Side-chain replacements in a nanobody against a ubiquitin-like domain-containing protein

The target is a ubiquitin-like domain-containing protein from Jimgerdemannia flammicorona.

Target sequence: MSAANGQDDEKLRDNKFNPSPDDISIKFRLLDGNVTSLVFKKSTTLTLVYDKLDRGFNSGGAIYTLSRLIDKEEYDDLTDRDEETLEELGIREGSELIMVKSP

Starting nanobody (VHH), numbered sequentially along the chain: QVQLVESGGGLVQAGGSLRLSCAASGSTFSLITMGWYRQAPGKQRELVATIRPLGSTNYADSVKGRFTISRDNAKNTVYLQMNSLKPEDTAVYYCRHKGGTRDDPGDYWGQGTQVTVSS

Predicted structure:
């Protein structure tokens, strides 16, 4: 990782309450194709991740799913795992999730 | 453990309205995402609306602007207000909690409620 993200990664936090080792930064590919990074605790459930995305990053209100990038071109669909935590899902610092619109 | 009972379906003319209710029993209703699904004969079951614990909602393109999902956490109930109904909305409607884990994927469904929209 570049030096810009080390101990200064605290500047990436959207809140100022607690830069802890339980915080992970996750990259999201949004429905509009833009990419953003958001910080969550490892104990955050996928339900709350959906809620965060819906409030700030899904202005159209479309139904969508999330998929996790596993490898260069391989993705893992996270549908129906909403009660798992990010840690239980295997989502780590720097993981990439993709919003995929449902019809 | 969690039981879901849908009600409010019926026969209605095109352009009409119906309101579906889904009563949930269980201790965690306020913490889970609820969804309404529908299944017409010969078609796959489809998700038409979701509502998350903090109140955000999502809709399928086919119902956006006509259907409204809501929840009353004090009554453990989710609603689907269906306006401007079309014959294409004819289906059995199911509510489902969208909570789940790898070990318990949350595949519990109610019996459904029939909605029939006549032309």
């Amino acid at each position: 990782m570049s030096a810009a993200n080390g101990q200064d990664d605290e500047k990436l936090r959207d809140n100022k309450f607690n830069p802890s080792p339980d915080d992970i930064s996750i990259k999201f590919r949004l429905l509009d194709g833009n990419v953003t990074s958001l910080v969550f605790k490892k104990s955050t459930t996928l339900t709350l991740v959906y809620d965060k995305l819906d409030r700030g990053f899904n202005s159209g209100g479309a139904i969508y799913t999330l998929s996790r990038l596993i490898d260069k071109e391989e993705y893992d669909d996270l549908t129906d795992r909403d009660e798992e935590t990010l840690e239980e899902l295997g989502i780590r610092e720097g993981s990439e999730l993709i919003m995929v619109k449902s019809p | 453990q969690v039981q879901l009972v849908e009600s409010g379906g019926g026969l209605v003319q095109a352009g009409g309205s119906l309101r579906l209710s889904c009563a949930a029993s269980g201790s965690t209703f306020s913490l889970i995402t609820m969804g309404w699904y529908r299944q017409a004969p010969g078609k796959q079951r489809e998700l038409v609306a979701t509502i998350r614990p903090l109140g955000s909602t999502n809709y399928a393109d086919s119902v956006k602007g006509r259907f409204t999902i809501s929840r009353d956490n004090a009554k453990n109930t989710v609603y689907l207000q269906m306006n401007s109904l079309k014959p294409e909305d004819t289906a059995v409607y199911y509510c489902r909690h969208k909570g789940g884990t790898r070990d318990d994927p949350g595949d519990y469904w109610g019996q459904g409620t029939q909605v029939t929209v006549s032309s």

All structures and effects on binding described here come from computational prediction, and none has been measured.

The first mutant carries P105R in CDR3, a change predicted to be neutral relative to the starting design. The proline has no stable contact with the target, and the arginine only grazes target E83. Nearby, binder G100 loses its backbone hydrogen bonds to target D82 and E83, and binder T101 no longer rests against E83, at no evident cost. The replacement is not kept.

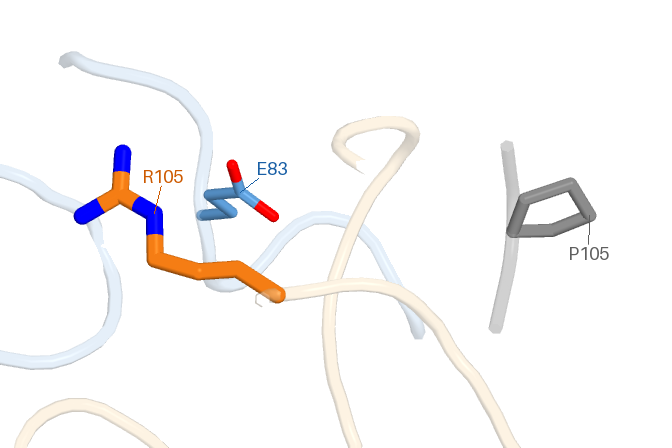
P105R near target E83, with the old side chain in gray, the new one in orange and target residues in blue. Only one of the repeated predictions is pictured each time, with dashes for its possible hydrogen bonds; some don't hold up in repeat predictions, and the text doesn't count them.

With P53L in place in CDR2, predicted binding falls. The proline lies against T47 in a target helix, whereas the leucine mutant has no reliable pose from which to read contacts. The compact ring may suit this spot, or it may hold the loop in shape. Proline stays.

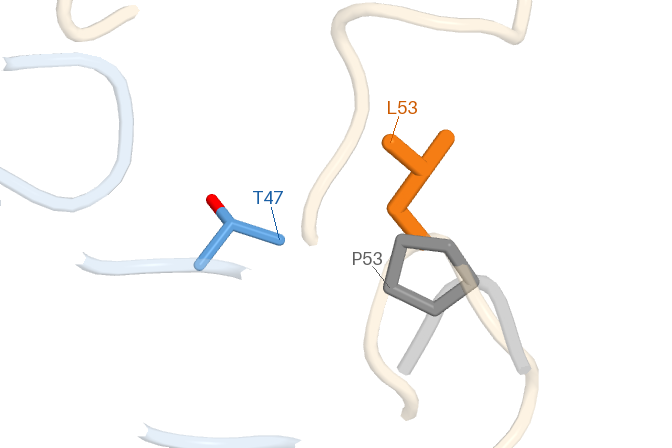
P53L beside target T47.

The predicted verdict on I32A, in CDR1, is that binding holds steady. The isoleucine only brushes target E83, and the alanine makes no lasting contact. The same G100 and T101 contacts disappear as with P105R, again without a clear penalty, which suggests that they contribute little. The starting design remains the best design so far.

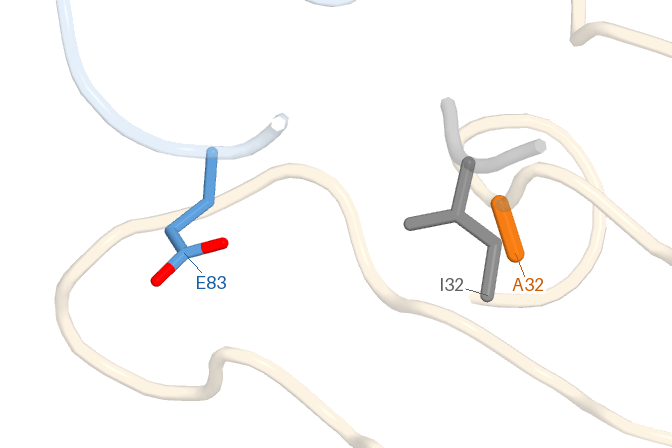
I32A near target E83.

With L54N in CDR2, the binder is predicted to hold the target much less tightly. The leucine rests against D51 on the target helix, and the asparagine mutant cannot be placed with confidence. Although D51 is charged, a nonpolar side chain covering this part of the helix seems to serve better than a polar one of similar size. Leucine is retained.

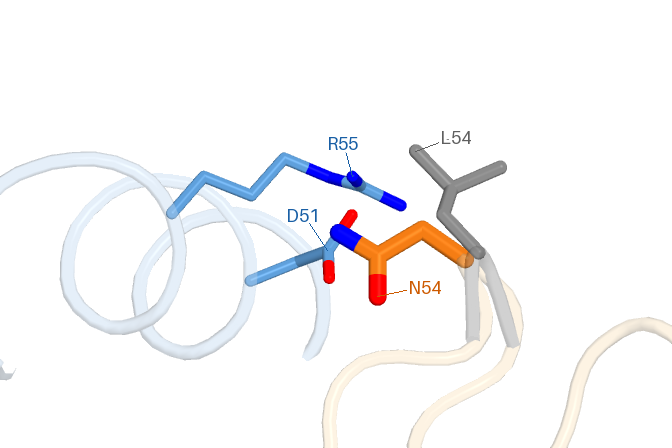
L54N, laid onto the earlier pose, with target D51 and R55.

N58G, also in CDR2, probably makes a far better binder, according to the prediction. The asparagine hydrogen-bonds to target D54 and to the backbone of A62, and presses against A62 and I63. Glycine gives up all of this and only skims the target's G61–I63 loop. Elsewhere, binder T33 gains a hydrogen bond to target D82, K98 settles against D80, and R102 forms a salt bridge with E88. Binder S56 exchanges its hydrogen bond to target D51 for one to D54, and G100 loses its backbone bonds. A plausible reading is that the asparagine, despite its contacts, is an obstacle whose removal lets the binder seat differently. This mutant becomes the best design so far.

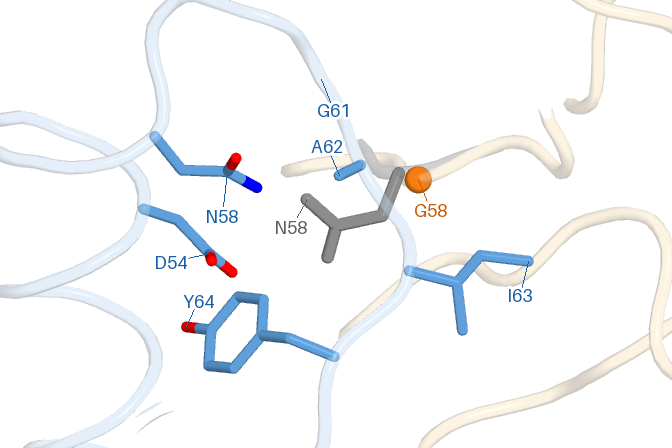
N58G in the binder, facing target D54, G61, A62 and I63.

With P105R added to the N58G design, predicted binding stays level. The arginine now forms a salt bridge with target E83, where the proline has no stable partner. An ion pair at the edge of an interface competes with water and can be worth little, which may apply here. The replacement is set aside.

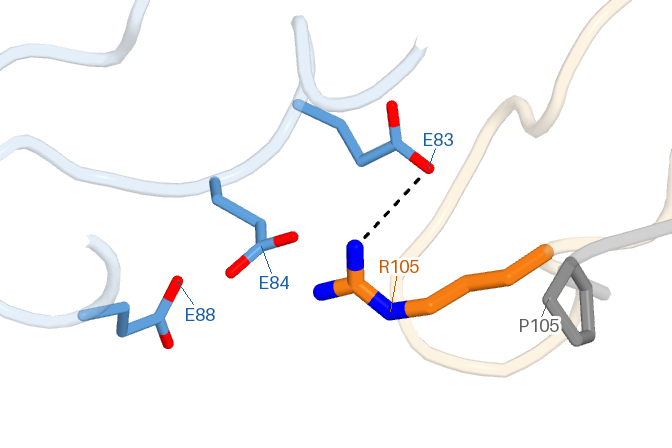
P105R with target E83, E84 and E88.

For S56T/P105R, in CDR2 and CDR3 respectively, the predicted verdict is improved binding. Like the serine, T56 hydrogen-bonds to target D54 and lies against it, but it also reaches R55. Threonine keeps the hydroxyl and adds a methyl group that can cover more of the helix. Position 105 has no lasting contact before or after, and P105R alone is neutral on this background, so the threonine is the likelier source of the gain. Both replacements join N58G in the best design so far.

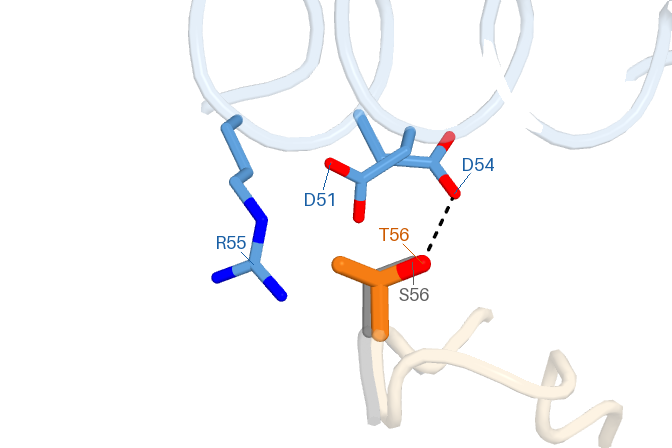
S56T against target D51, D54 and R55.

With the CDR2 pair L54E/G58P, the modelled binder appears to grip the target far less tightly. Beforehand, binder L54 rests on target D51 and makes a backbone hydrogen bond to R55, while G58 skims the target loop. The mutant has no dependable pose. Glutamate would bring a negative charge next to D51, and proline would add bulk and constrain the backbone at position 58. Either could be responsible, and neither is kept.

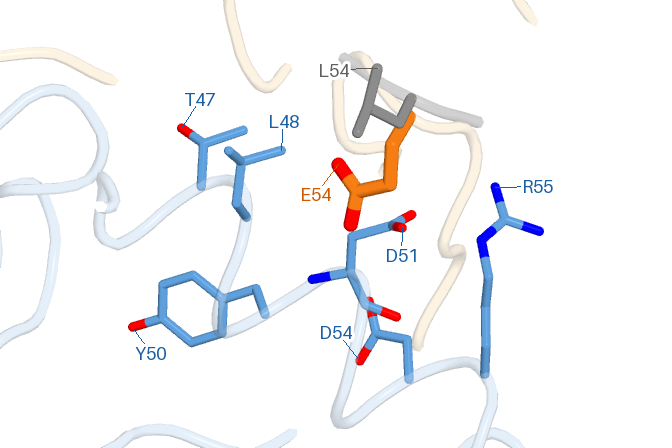
L54E, laid onto the earlier pose, with target Y50, D51, D54 and R55.

T56Q/Y59R, again in CDR2, is predicted to give a worse binder. Q56 still lies against target D54 and R55 but lacks the threonine's hydrogen bond to D54. Binder Y59 pairs its backbone with those of target G61 and I63; R59 keeps the G61 pairing and adds another bond to that residue's backbone, but loses the link to I63. Either lost bond could matter, and the pair is discarded.

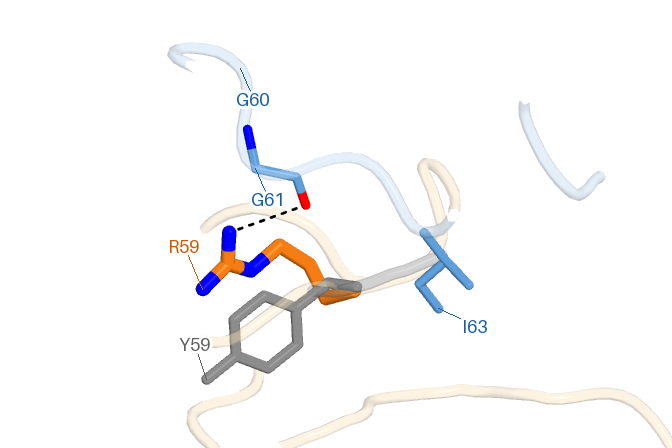
Y59R beside target G60, G61 and I63.

With G58K in place, predicted binding falls sharply. Glycine sits lightly against target G61, A62 and I63, and with lysine no trustworthy pose emerges. Together with the gain from removing asparagine, this suggests that the target loop leaves little room for a side chain here. Glycine stays.

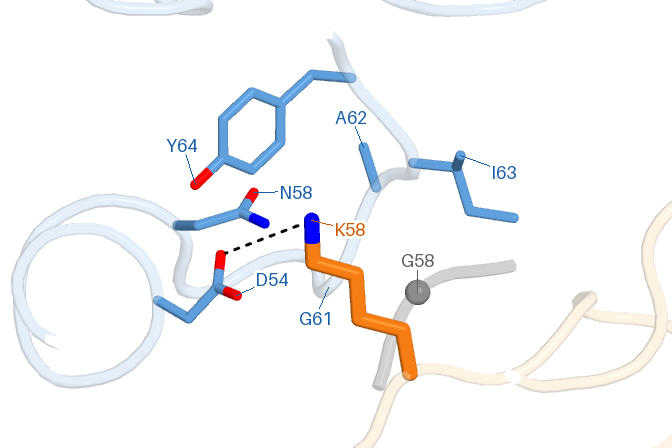
G58K facing target D54, G61, A62 and I63.

The computed verdict on T57Q/T101R, in CDR2 and CDR3, is greatly worsened binding. Position 57 only grazes target G61 with either side chain. Binder T101 makes a backbone hydrogen bond to target E83, whereas R101 lacks that bond and lies close to target R81. Repulsion between the arginines is a reasonable explanation, since this otherwise acidic loop contains a positive charge, but the two replacements are not tested separately. Neither is carried forward.

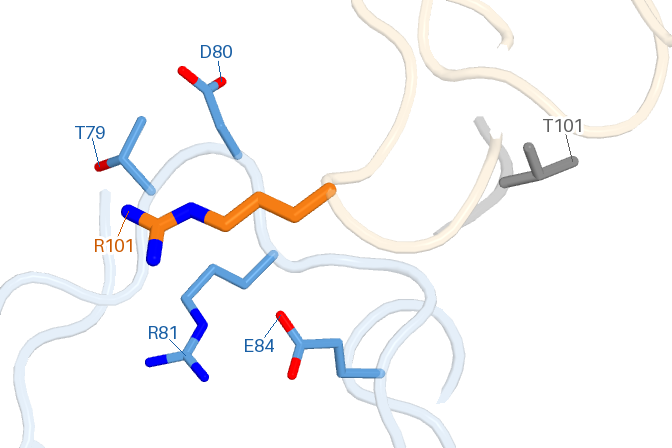
T101R near target D80, R81 and E84.

With S30F in CDR1, the binder is expected to hold the target about as tightly as the best design so far. Neither serine nor phenylalanine makes a stable contact, so the added aromatic surface has nothing to pack against. Serine is retained.

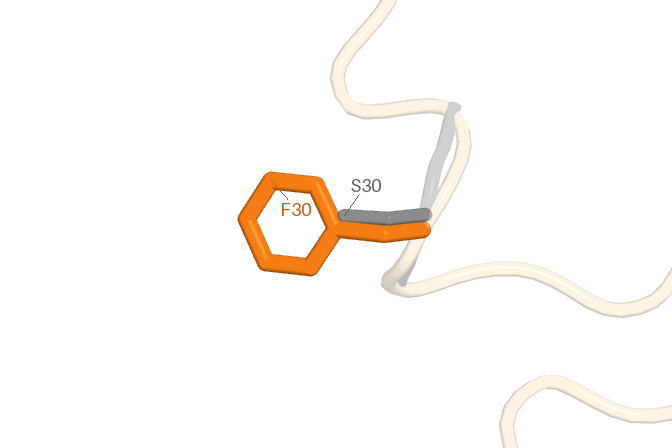
S30F, with no target residue close enough to be drawn.

R102A, in CDR3, is probably a neutral change for predicted binding. It removes the salt bridge to target E88 and leaves an alanine that just brushes E83. That bridge, which appears with N58G, therefore seems dispensable and is unlikely to explain the earlier gain. The best design so far is unchanged.

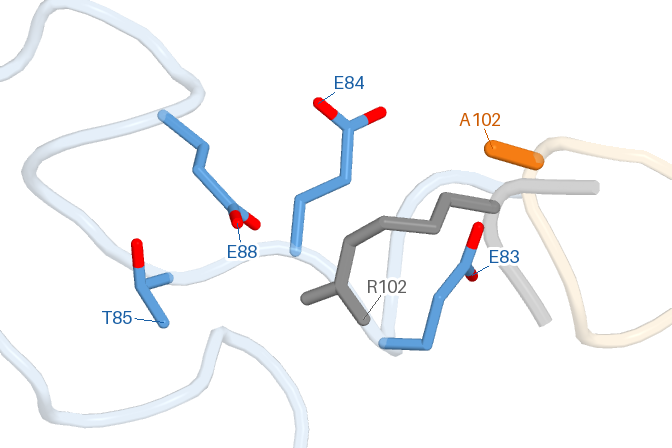
R102A with target E83, E84, T85 and E88.

With T56Y/K98R in place, predicted binding drops steeply. Y56 stays against target D54 and R55 but loses the hydrogen bond to D54. In CDR3, R98 rests on target D80 as the lysine does and adds a salt bridge to it, which does not rescue the mutant. As with T56Q/Y59R, a larger residue at position 56 accompanies a lost bond and a poorer result, although the arginine may share the blame. Both replacements are dropped.

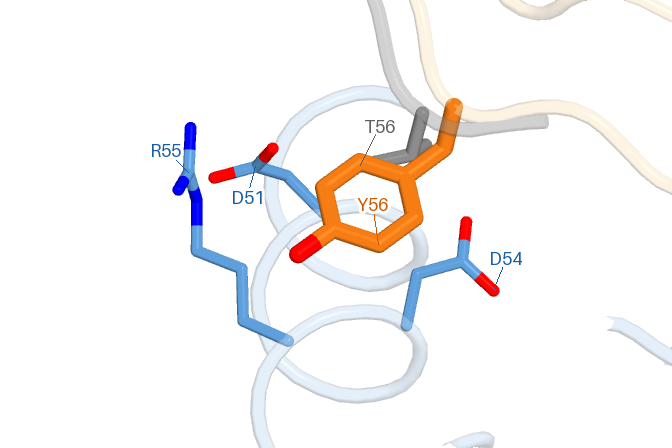
T56Y against target D51, D54 and R55.

For G58W/R96G, the predicted verdict is much weaker binding. The best design so far has G58 close to the target's G61–I63 loop and R96, in CDR3, in a salt bridge with target D80. The mutant cannot be positioned reliably. A failure with tryptophan fits the apparent crowding at position 58, but the cost of removing R96 cannot be separated from it. Neither replacement is kept.

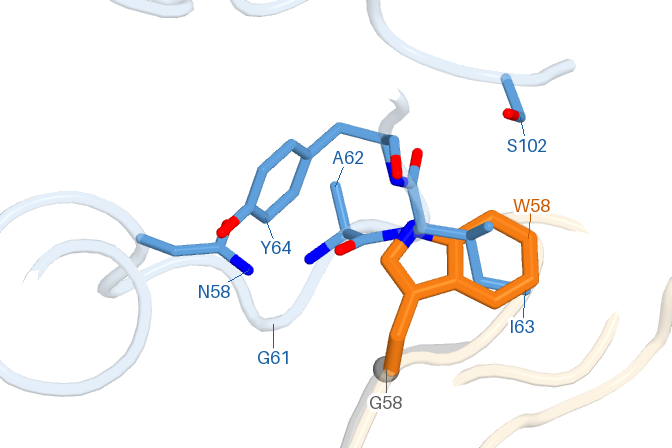
G58W, laid onto the earlier pose, with target G61, A62, I63 and Y64.

With Y59L in CDR2, the modelled binder appears to bind just as tightly. Leucine preserves the backbone pairing with target G61, while the pairing with I63 is lost, as is the contact between binder P53 and target T47. Position 59 thus seems to act through its main chain, with no need for an aromatic ring. The result also makes the lost I63 bond a less likely cause of the decline with T56Q/Y59R. Tyrosine stays.

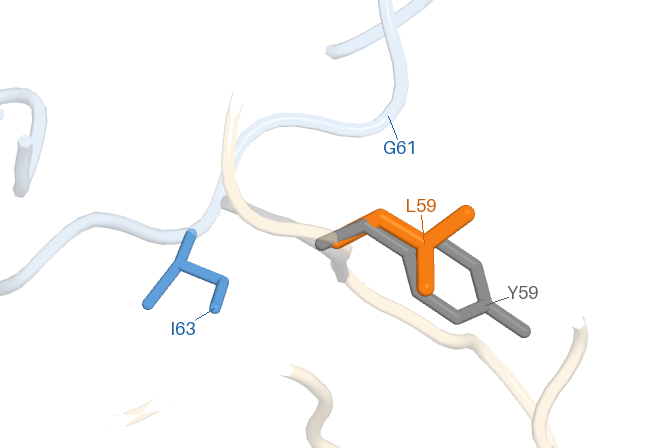
Y59L beside target G61 and I63.

K98L, in CDR3, is predicted to make a better binder. The lysine lies against target D80, which the leucine hardly touches. The new contacts arise elsewhere: binder G99 forms backbone hydrogen bonds with target D80 and D82, and binder T50 comes to rest on I63, while T33 loses its bond to D82. Leucine may let the CDR3 main chain settle against the acidic loop, which would explain a gain from removing a seemingly complementary charge. This mutant becomes the best design so far.

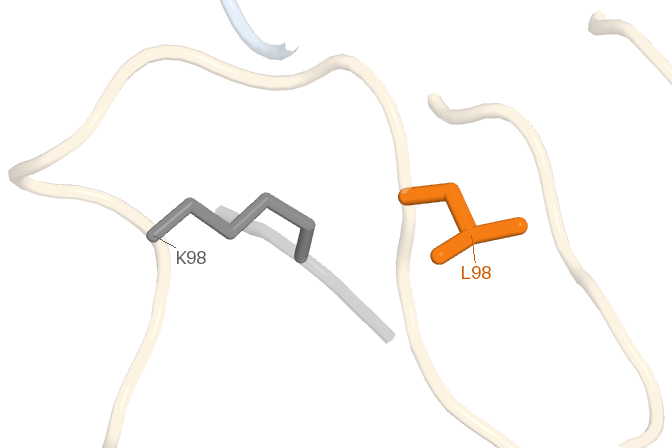
K98L, with the old binder laid onto the new pose and no target residue close enough to be drawn.

With T56S restoring the original serine, predicted binding falls. The hydrogen bond and packing with target D54 survive, but the contact with R55 goes, and binder R52 no longer packs against D54. This single replacement isolates the threonine's methyl group and supports its role in the S56T/P105R gain. Threonine is retained.

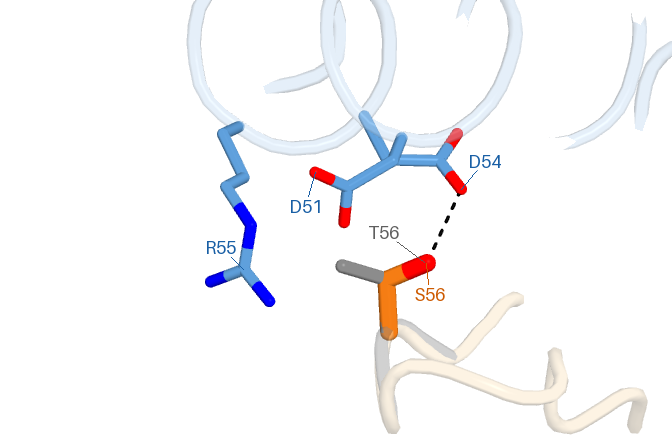
T56S against target D51, D54 and R55.

The best design overall carries S56T/N58G/K98L/P105R. It is predicted to bind far better than the starting design, and its interface is modelled with confidence.

Final sequence: QVQLVESGGGLVQAGGSLRLSCAASGSTFSLITMGWYRQAPGKQRELVATIRPLGTTGYADSVKGRFTISRDNAKNTVYLQMNSLKPEDTAVYYCRHLGGTRDDRGDYWGQGTQVTVSS

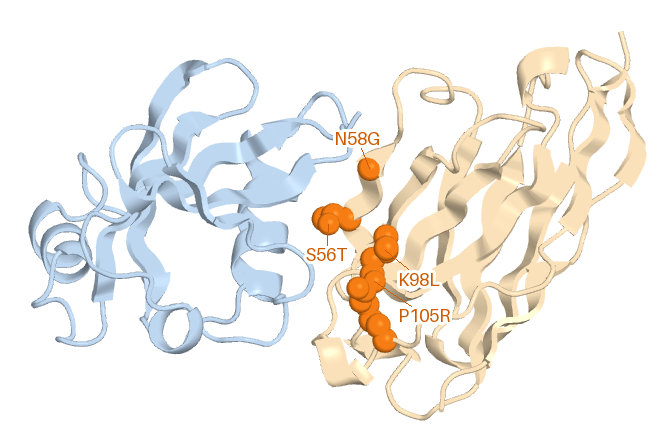
The final complex, with the target in pale blue, the binder in pale orange and the side chains that differ from the start as orange spheres.

The predictions favor a binder whose CDR2 fits closely against the target's T47–R55 helix and G60–I63 loop. On the helix, they favor proline at binder position 53, nonpolar leucine at 54, and threonine at 56, which offers both a hydroxyl for target D54 and a methyl group for packing. Against the loop, they favor glycine at 58 and a backbone bond from position 59, where tyrosine and leucine serve about equally. The final model also has binder R52 paired with target D54, L47 and T50 against I63, D61 paired with K101, and K64 bonded to the backbone of G60, although none of these binder positions is varied.

At the target's D80–E83 loop, the predictions favor leucine over lysine at binder position 98, with G99 supplying backbone hydrogen bonds. Salt bridges from positions 102 and 105 show little benefit when tested alone, although R105 pairs with target D80 in the final model, and the CDR1 replacements make little difference. The predictions argue against larger residues at binder position 58, polar ones at 54 and leucine at 53. Less certainly, because the evidence comes from paired replacements, they also disfavor long or bulky side chains at 56 and a positive charge at 101, next to target R81.